The target is a urease superfamily metal-dependent hydrolase from Xanthomonadaceae.

Target sequence: MDRASGLAALNTVLTTRLASRTAIAVAVGVHPSQVSRIAAGHFKKLEGHALRVCKFAQNLLLQHGSEGNAQVEALGRKMLELVSSRPEVATALNVMLDAMLNQAPGGRLAGPRPG

Starting antibody Fv, numbered sequentially along each chain: VH: EVQLVQSGAEVKKPGASVKVSCKASGYTIANYAMYWVRQAPGQGLEWIGEIDPRFDVKNFNEKFKSRATLTVDTSTSTAYLELSSLRSEDTAVYYCARNAALEYWGQGTLVTVSS VL: DIQMTQSPSSLSASVGDRVTITCKASQNIYSELAWFQQKPGKAPKGLIYSATTLQSGVPSRFSGSGSGTDFTLTISSLQPEDFATYYCQQYYDDDLTFGQGTKVEIK

The predicted pose of the binder on its target:
Amino acid sequence: MDRASGLAALNTVLTTRLASRTAIAVAVGVHPSQVSRIAAGHFKKLEGHALRVCKFAQNLLLQHGSEGNAQVEALGRKMLELVSSRPEVATALNVMLDAMLNQAPGGRLAGPRPG
Amino acid sequence: EVQLVQSGAEVKKPGASVKVSCKASGYTIANYAMYWVRQAPGQGLEWIGEIDPRFDVKNFNEKFKSRATLTVDTSTSTAYLELSSLRSEDTAVYYCARNAALEYWGQGTLVTVSS
Amino acid sequence: DIQMTQSPSSLSASVGDRVTITCKASQNIYSELAWFQQKPGKAPKGLIYSATTLQSGVPSRFSGSGSGTDFTLTISSLQPEDFATYYCQQYYDDDLTFGQGTKVEIK
């Protein structure tokens, strides 16, 4: 982890309020003013307190992303259960999902190729 | 989906205490901070405090610090706000909200303090 | 604590108007600012966090700008459903504060 990515991770945690400054400070064992100093980039090298704080922030973002993946997994299991127990809704669900995936939002994820 | 479902309306006398519950579903309550906000009739939003169960960290608006107690029961996925020494000016709708810039909100709990 | 001052306290506008609401912090809060919409009898709804980032599902006519002490919420083309009260909130320090609110009325 370099200085730029560590600083980005910490500021992402703070700007999303995924953890407060006090929460980070308690978890890492530093004063909350150190979290603020580090977030402002007031350090030269990513070491000592700065490394510990930024590494904690990076790990917290990874855990948050992992929970988001678990939510997607839980949704997938729920959809399988629904279709298995009520196959009459499977066609309507598939049509709805196809329509949503074929819309052209700013963040289209599905490839253009027919599959 | 994330849902925060709060306890029902309460009527209290001055000097009493109230305990508002906020039951979380669709996520692990122990992994995120919970905010509490209130709104007196015809007034703006007022932050009361937050609890981060990950690190056992609580932050309070100084106005409420001596009267407010925040807890989380992870076994029931329920957060609690207890406000003591109630006054008529504590009459308000009380909201719980999850972190990430208050992304998810409970439906609100009206607490009426009548003398 | 950090005081948040919104301007104006209320405004009236027509459908299709560009609406601008400002929020001023009493000290540097960098970009740790959120905007909320609240309709009567409803819980607040998050619109923007980190000063400029739209919450999921928020229409693109809403935008946020600013950093430091001066922040702006803009509605590029006001719609009938945008009739509401808007709040800014700082979450830079551990004593979070809201602005006093701006009521937007549709003519």

Every structure and change in binding described here is predicted, not measured.

The first round changes VH Asn31 to Arg and VH Asn99 to Gln. Asn31, in CDR-H1, hydrogen-bonds to target Glu67, while Asn99, in CDR-H3, only grazes target Arg17 and Leu18. For this variant, the predicted strength of binding grows. VH Arg31 forms a salt bridge with target Glu67, and VH Gln99 rests against target Arg17. Charge pairing and longer reach could each be responsible, and both edits enter the running best.

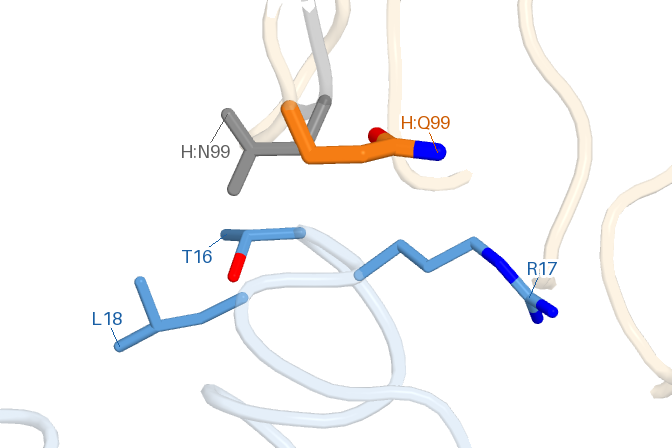
VH Asn99 to Gln, with the old side chain gray, the new one orange, and target Thr16, Arg17 and Leu18 blue. Throughout, dashed lines are the polar contacts of just the one model drawn; some don't hold up in repeat predictions, and the text doesn't count them.

Round two changes VH Tyr27 to Trp and VH Val57 to Glu. Tyr27 brushes target Glu67, and Val57, in CDR-H2, lies against target Thr22, Ala23 and Val26. Per the model, binding moves sharply downward. The complex cannot be placed reliably, so there are no contacts to read, but I suspect the charge brought to a largely nonpolar patch.

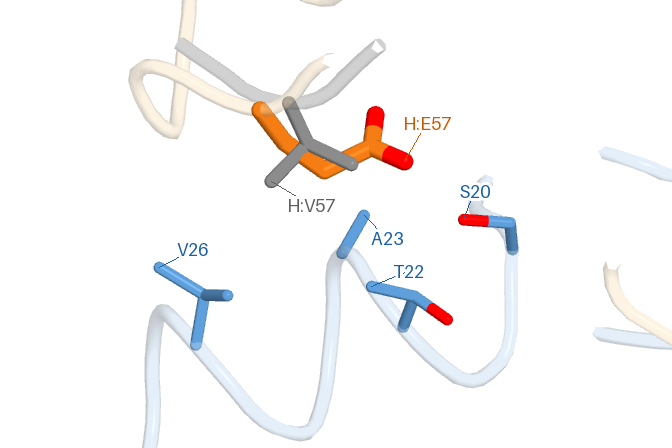
VH Val57 to Glu, beside target Thr22, Ala23 and Val26.

Round three pairs VH Tyr27 to Glu with VL Tyr92 to Ala. Tyr92, in CDR-L3, holds target Arg21 through both packing and a backbone hydrogen bond. The computed verdict is that binding worsens. VH Glu27 finds no lasting partner, and VL Ala92 keeps only the backbone bond. Losing the ring against the arginine is a plausible cost, though either edit could contribute.

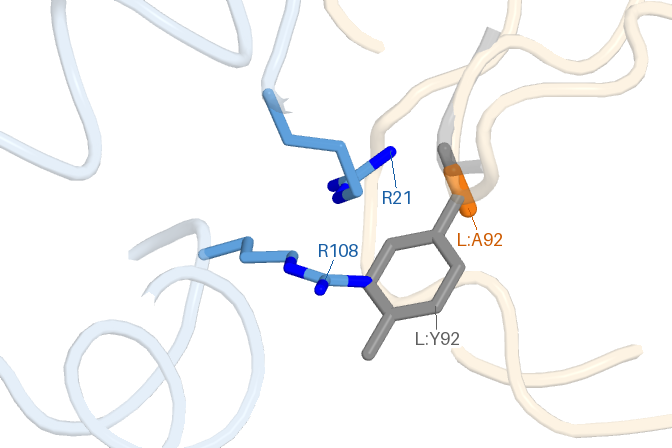
VL Tyr92 to Ala near target Arg21, with the old binder laid onto the new pose.

Next come VH Thr28 to His and VH Val57 to Leu. Thr28 hydrogen-bonds to target Glu67 through backbone and side chain, and Val57 covers the target helix around Ala23. With these edits in place, predicted binding is weaker than for the running best. VH His28 makes no stable contact, and VH Leu57 retains only target Ala23. Either larger side chain may fit its site less well.

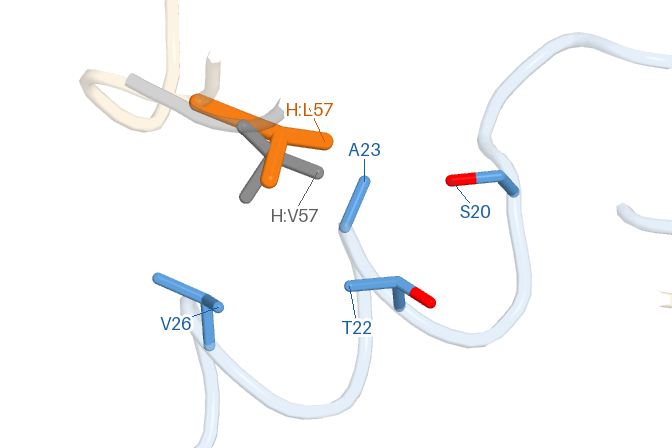
VH Val57 to Leu, beside target Thr22, Ala23 and Val26.

Round five changes VH Arg54 to Tyr and VH Gln99 to Glu. Arg54, in CDR-H2, hydrogen-bonds to the backbone of target Leu18, and Gln99 leans on target Arg17. Predicted binding strength shrinks greatly, and no trustworthy pose emerges. An acid beside an arginine looks attractive, but VH Glu50 already pairs with that residue. Adding another acid while removing a positive charge may leave the site too negative.

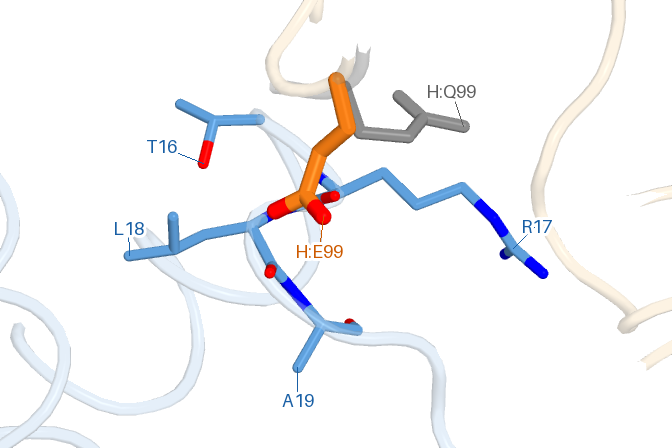
VH Gln99 to Glu, laid onto the earlier pose, with target Thr16 through Ala19.

Round six tries VH Ala101 to Ile, where the CDR-H3 backbone hydrogen-bonds to the backbone of target Thr16. Modelled binding moves neither up nor down. The isoleucine keeps that bond and adds packing against target Thr16 and His64, but the pose shifts and VH Thr28 releases target Glu67. Gains and losses seem to cancel, and the alanine stays.

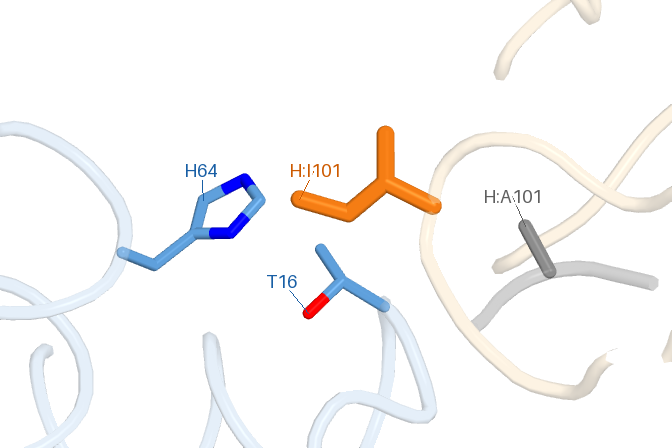
VH Ala101 to Ile near target Thr16 and His64, with the old binder laid onto the new pose.

Round seven combines VH Ala100 to Met with VH Ala101 to Ser. Ala100 nestles against target Thr16 and Leu18, next to the backbone bond just described. The predicted verdict is poorer binding. The serine preserves that bond, but the methionine packs only against target Leu18. Position 100 may have little room for a long side chain, although the two edits cannot be separated.

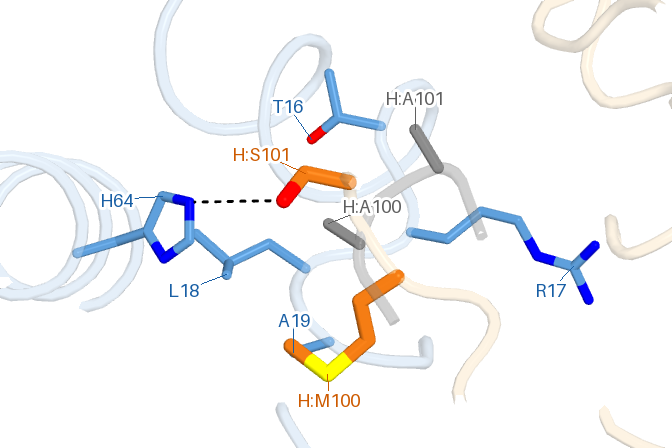
VH Ala100 to Met and Ala101 to Ser, with target Thr16, Leu18 and His64.

Round eight changes VH Ala101 to Gln, again opposite target Thr16. With glutamine in place, expected binding is about the same as for the running best. The backbone bond survives and the side chain adds some packing on the threonine, but the edit is not kept. This position probably tolerates substitution because its main contact needs no side chain.

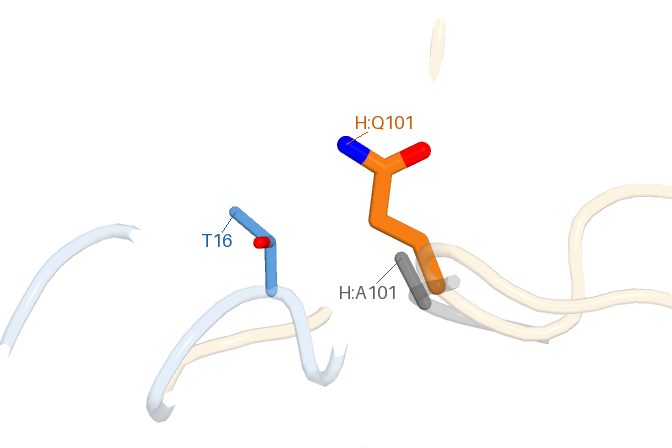
VH Ala101 to Gln, beside target Thr16.

Round nine changes VL Tyr91 to Arg in CDR-L3. The tyrosine lies against target Thr15 and Arg17, hydrogen-bonding to the backbone of the first and, through its own backbone, to the second. Predicted binding strength persists at about the same level. The new arginine still bonds to the target Thr15 backbone and packs against target Arg17, which may be enough to offset bringing like charges together. The running best keeps its tyrosine.

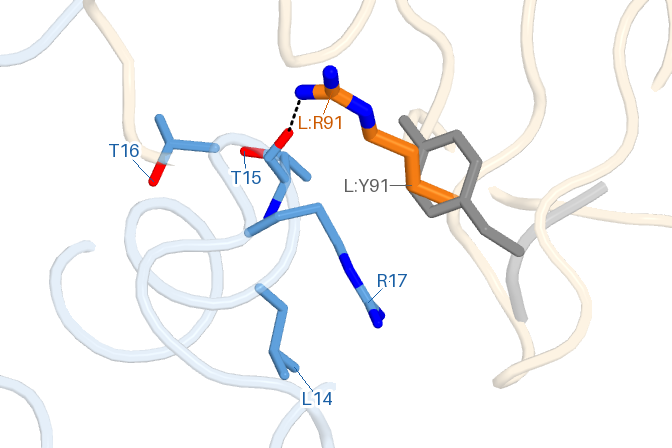
VL Tyr91 to Arg, with target Leu14 through Arg17.

Round ten makes one edit, VL Tyr92 to Val, at the ring that lies along target Arg21. Per the model, binding moves downward. Like alanine, valine keeps the backbone bond and loses the packing, and this time no second edit clouds the comparison. The tyrosine appears to matter, though that packing may not be the whole reason, since it also disappears in round nine at no net cost.

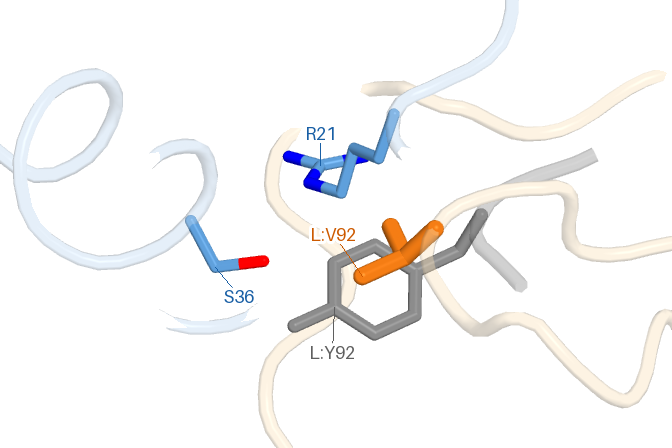
VL Tyr92 to Val, with target Arg21 and Ser36.

Round eleven joins VH Asp52 to Glu with VL Tyr92 to Leu. Asp52, in CDR-H2, scarcely reaches target Ala23, while Tyr92 holds target Arg21 as before. The computed verdict is much worse binding. The leucine also fails to replace the ring's packing. VH Glu52 gains hydrogen bonds to target Ser20, but VH Arg54 and Ala100 lose contacts with target Leu18. Burying a carboxylate may cost more than its new bonds repay, compounding the loss of the tyrosine.

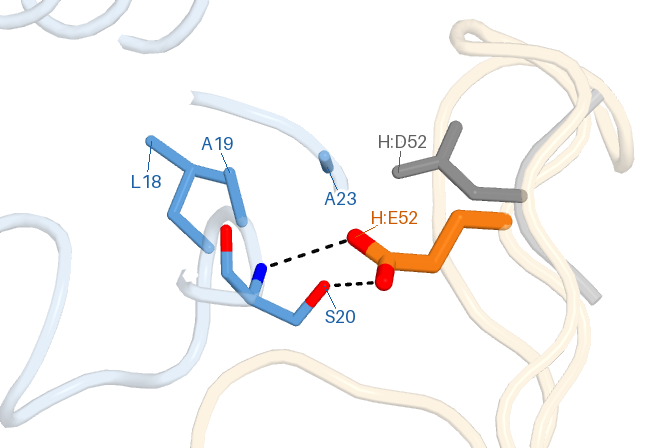
VH Asp52 to Glu, with target Leu18, Ala19, Ser20 and Ala23.

Round twelve changes VH Gln99 to Arg and VL Asp93 to Asn. Gln99 packs against target Arg17, which Asp93 only skims. With both in place, predicted binding is stronger than for the running best. VH Arg99 hydrogen-bonds to the target Arg17 backbone and extends its packing to target Ser20, while VL Asn93 has no consistent contact. Target Arg17 also trades its salt bridge with VH Glu50 for one with VH Glu103. The longer reach at position 99 is the likelier explanation, though it is not isolated, and both edits carry forward.

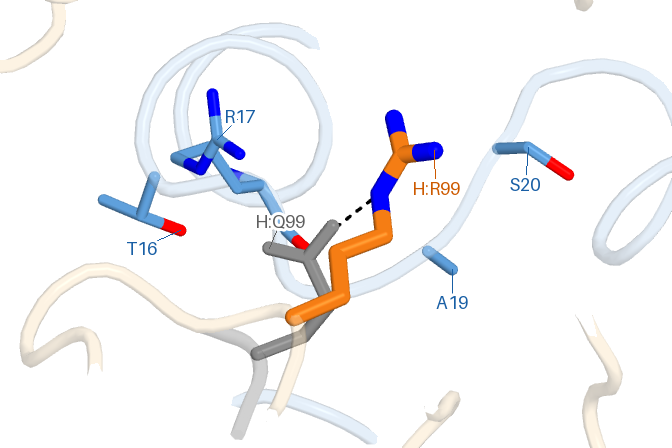
VH Gln99 to Arg, with target Thr16, Arg17, Ala19 and Ser20.

Round thirteen changes VH Arg54 to Asn and VL Asp94 to Gly. Their hydrogen bonds go to the backbone of target Leu18 and to target Thr22, respectively. For this variant, modelled binding strength shrinks. The asparagine only grazes target Leu60 and Gln63, and the glycine hardly meets target Thr22. Either lost bond could account for the decline.

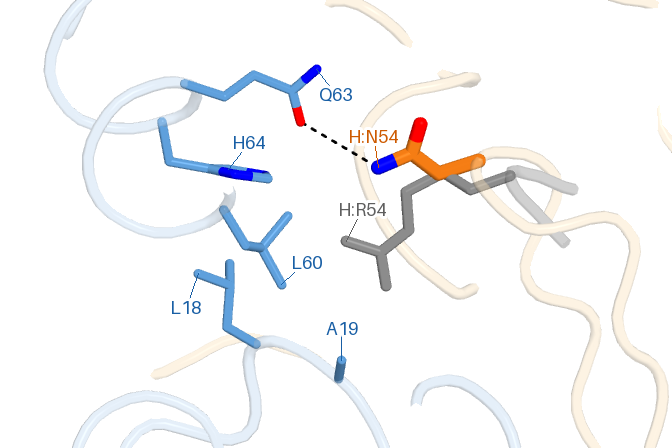
VH Arg54 to Asn, with target Leu18, Leu60 and Gln63.

Round fourteen changes VL Tyr49 to Phe and VL Tyr91 to Leu. Tyr49, in the framework, touches target Thr16, and Tyr91 still bonds to the target Thr15 backbone. Relative to the running best, computed binding moves downward. The phenylalanine spreads over target Thr12, Thr15 and Thr16. The leucine keeps its packing and gains a backbone bond to target Arg21, but cannot donate the side-chain bond to target Thr15. Arginine preserves that bond in round nine, so its loss is a reasonable suspect.

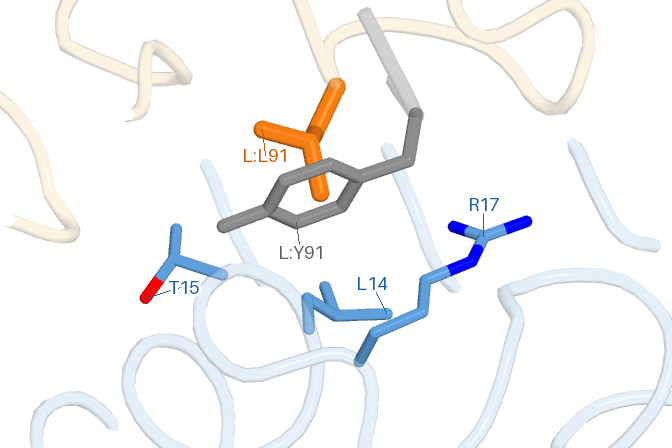
VL Tyr91 to Leu, with target Leu14, Thr15 and Arg17.

Round fifteen changes VH Asp52 to Phe, where the aspartate makes only glancing contact with target Ala23. The predicted verdict is improved binding, and the edit is kept. The ring settles against target Arg17, Ala19, Ser20 and Ala23. The pose shifts, VH Glu50 regains its salt bridge to target Arg17, and VH Arg54 switches from target Leu18 to Gln63, although VH Arg99 loses its hydrogen bond. This site seems to prefer a broad nonpolar face to an acid.

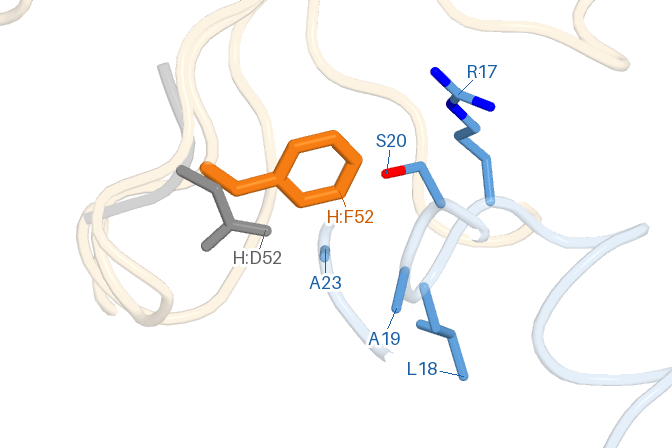
VH Asp52 to Phe, with target Arg17, Ala19, Ser20 and Ala23.

The best design overall carries VH Arg31, Phe52 and Arg99 with VL Asn93. It is predicted to bind far better than the start, with a confidently modelled interface.

Its sequence: VH: EVQLVQSGAEVKKPGASVKVSCKASGYTIARYAMYWVRQAPGQGLEWIGEIFPRFDVKNFNEKFKSRATLTVDTSTSTAYLELSSLRSEDTAVYYCARRAALEYWGQGTLVTVSS VL: DIQMTQSPSSLSASVGDRVTITCKASQNIYSELAWFQQKPGKAPKGLIYSATTLQSGVPSRFSGSGSGTDFTLTISSLQPEDFATYYCQQYYNDDLTFGQGTKVEIK

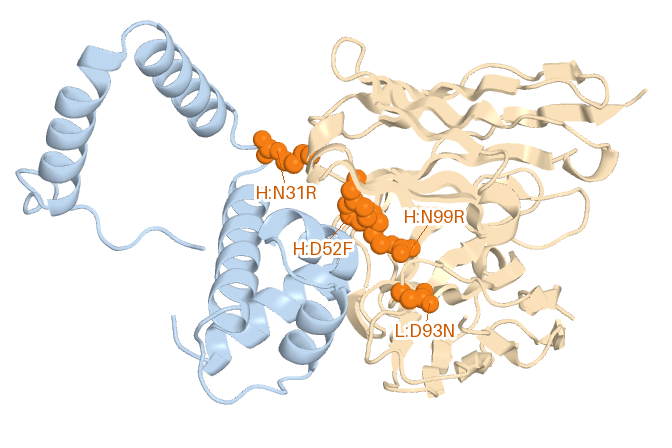
The final complex, with the target pale blue, the binder pale orange, and side chains that differ from the start as orange spheres.

The predictions favor a binder that surrounds the target loop from Arg17 to Ser20 and grips the neighbouring helices. Target Arg17 is central, taking an acid at VH Glu50 and packing from VH Phe52, VH Arg99 and VL Tyr91. The nonpolar surface around target Ala23 suits aromatic rings at VH 52 and 55 and a compact valine at VH 57. Of the retained edits, only VH Phe52 shows its benefit alone.

Around that core, the models favor complementary charges, with VH Arg31 facing target Glu67 and Glu73, and VL Glu32 facing target Arg21. They also favor keeping tyrosines at VL 92 and VH 32, against target Arg21 and His64 respectively, and hydrogen-bonding side chains at VL 91, VL 94 and VH 54. VH 101 works mainly through its backbone and accepts several side chains.

The clearest thing to avoid is an aliphatic replacement for VL Tyr92. On the less certain evidence of paired edits, the predictions also discourage glutamate at VH 52, 57 or 99 and extra bulk at VH 28, 57 or 100.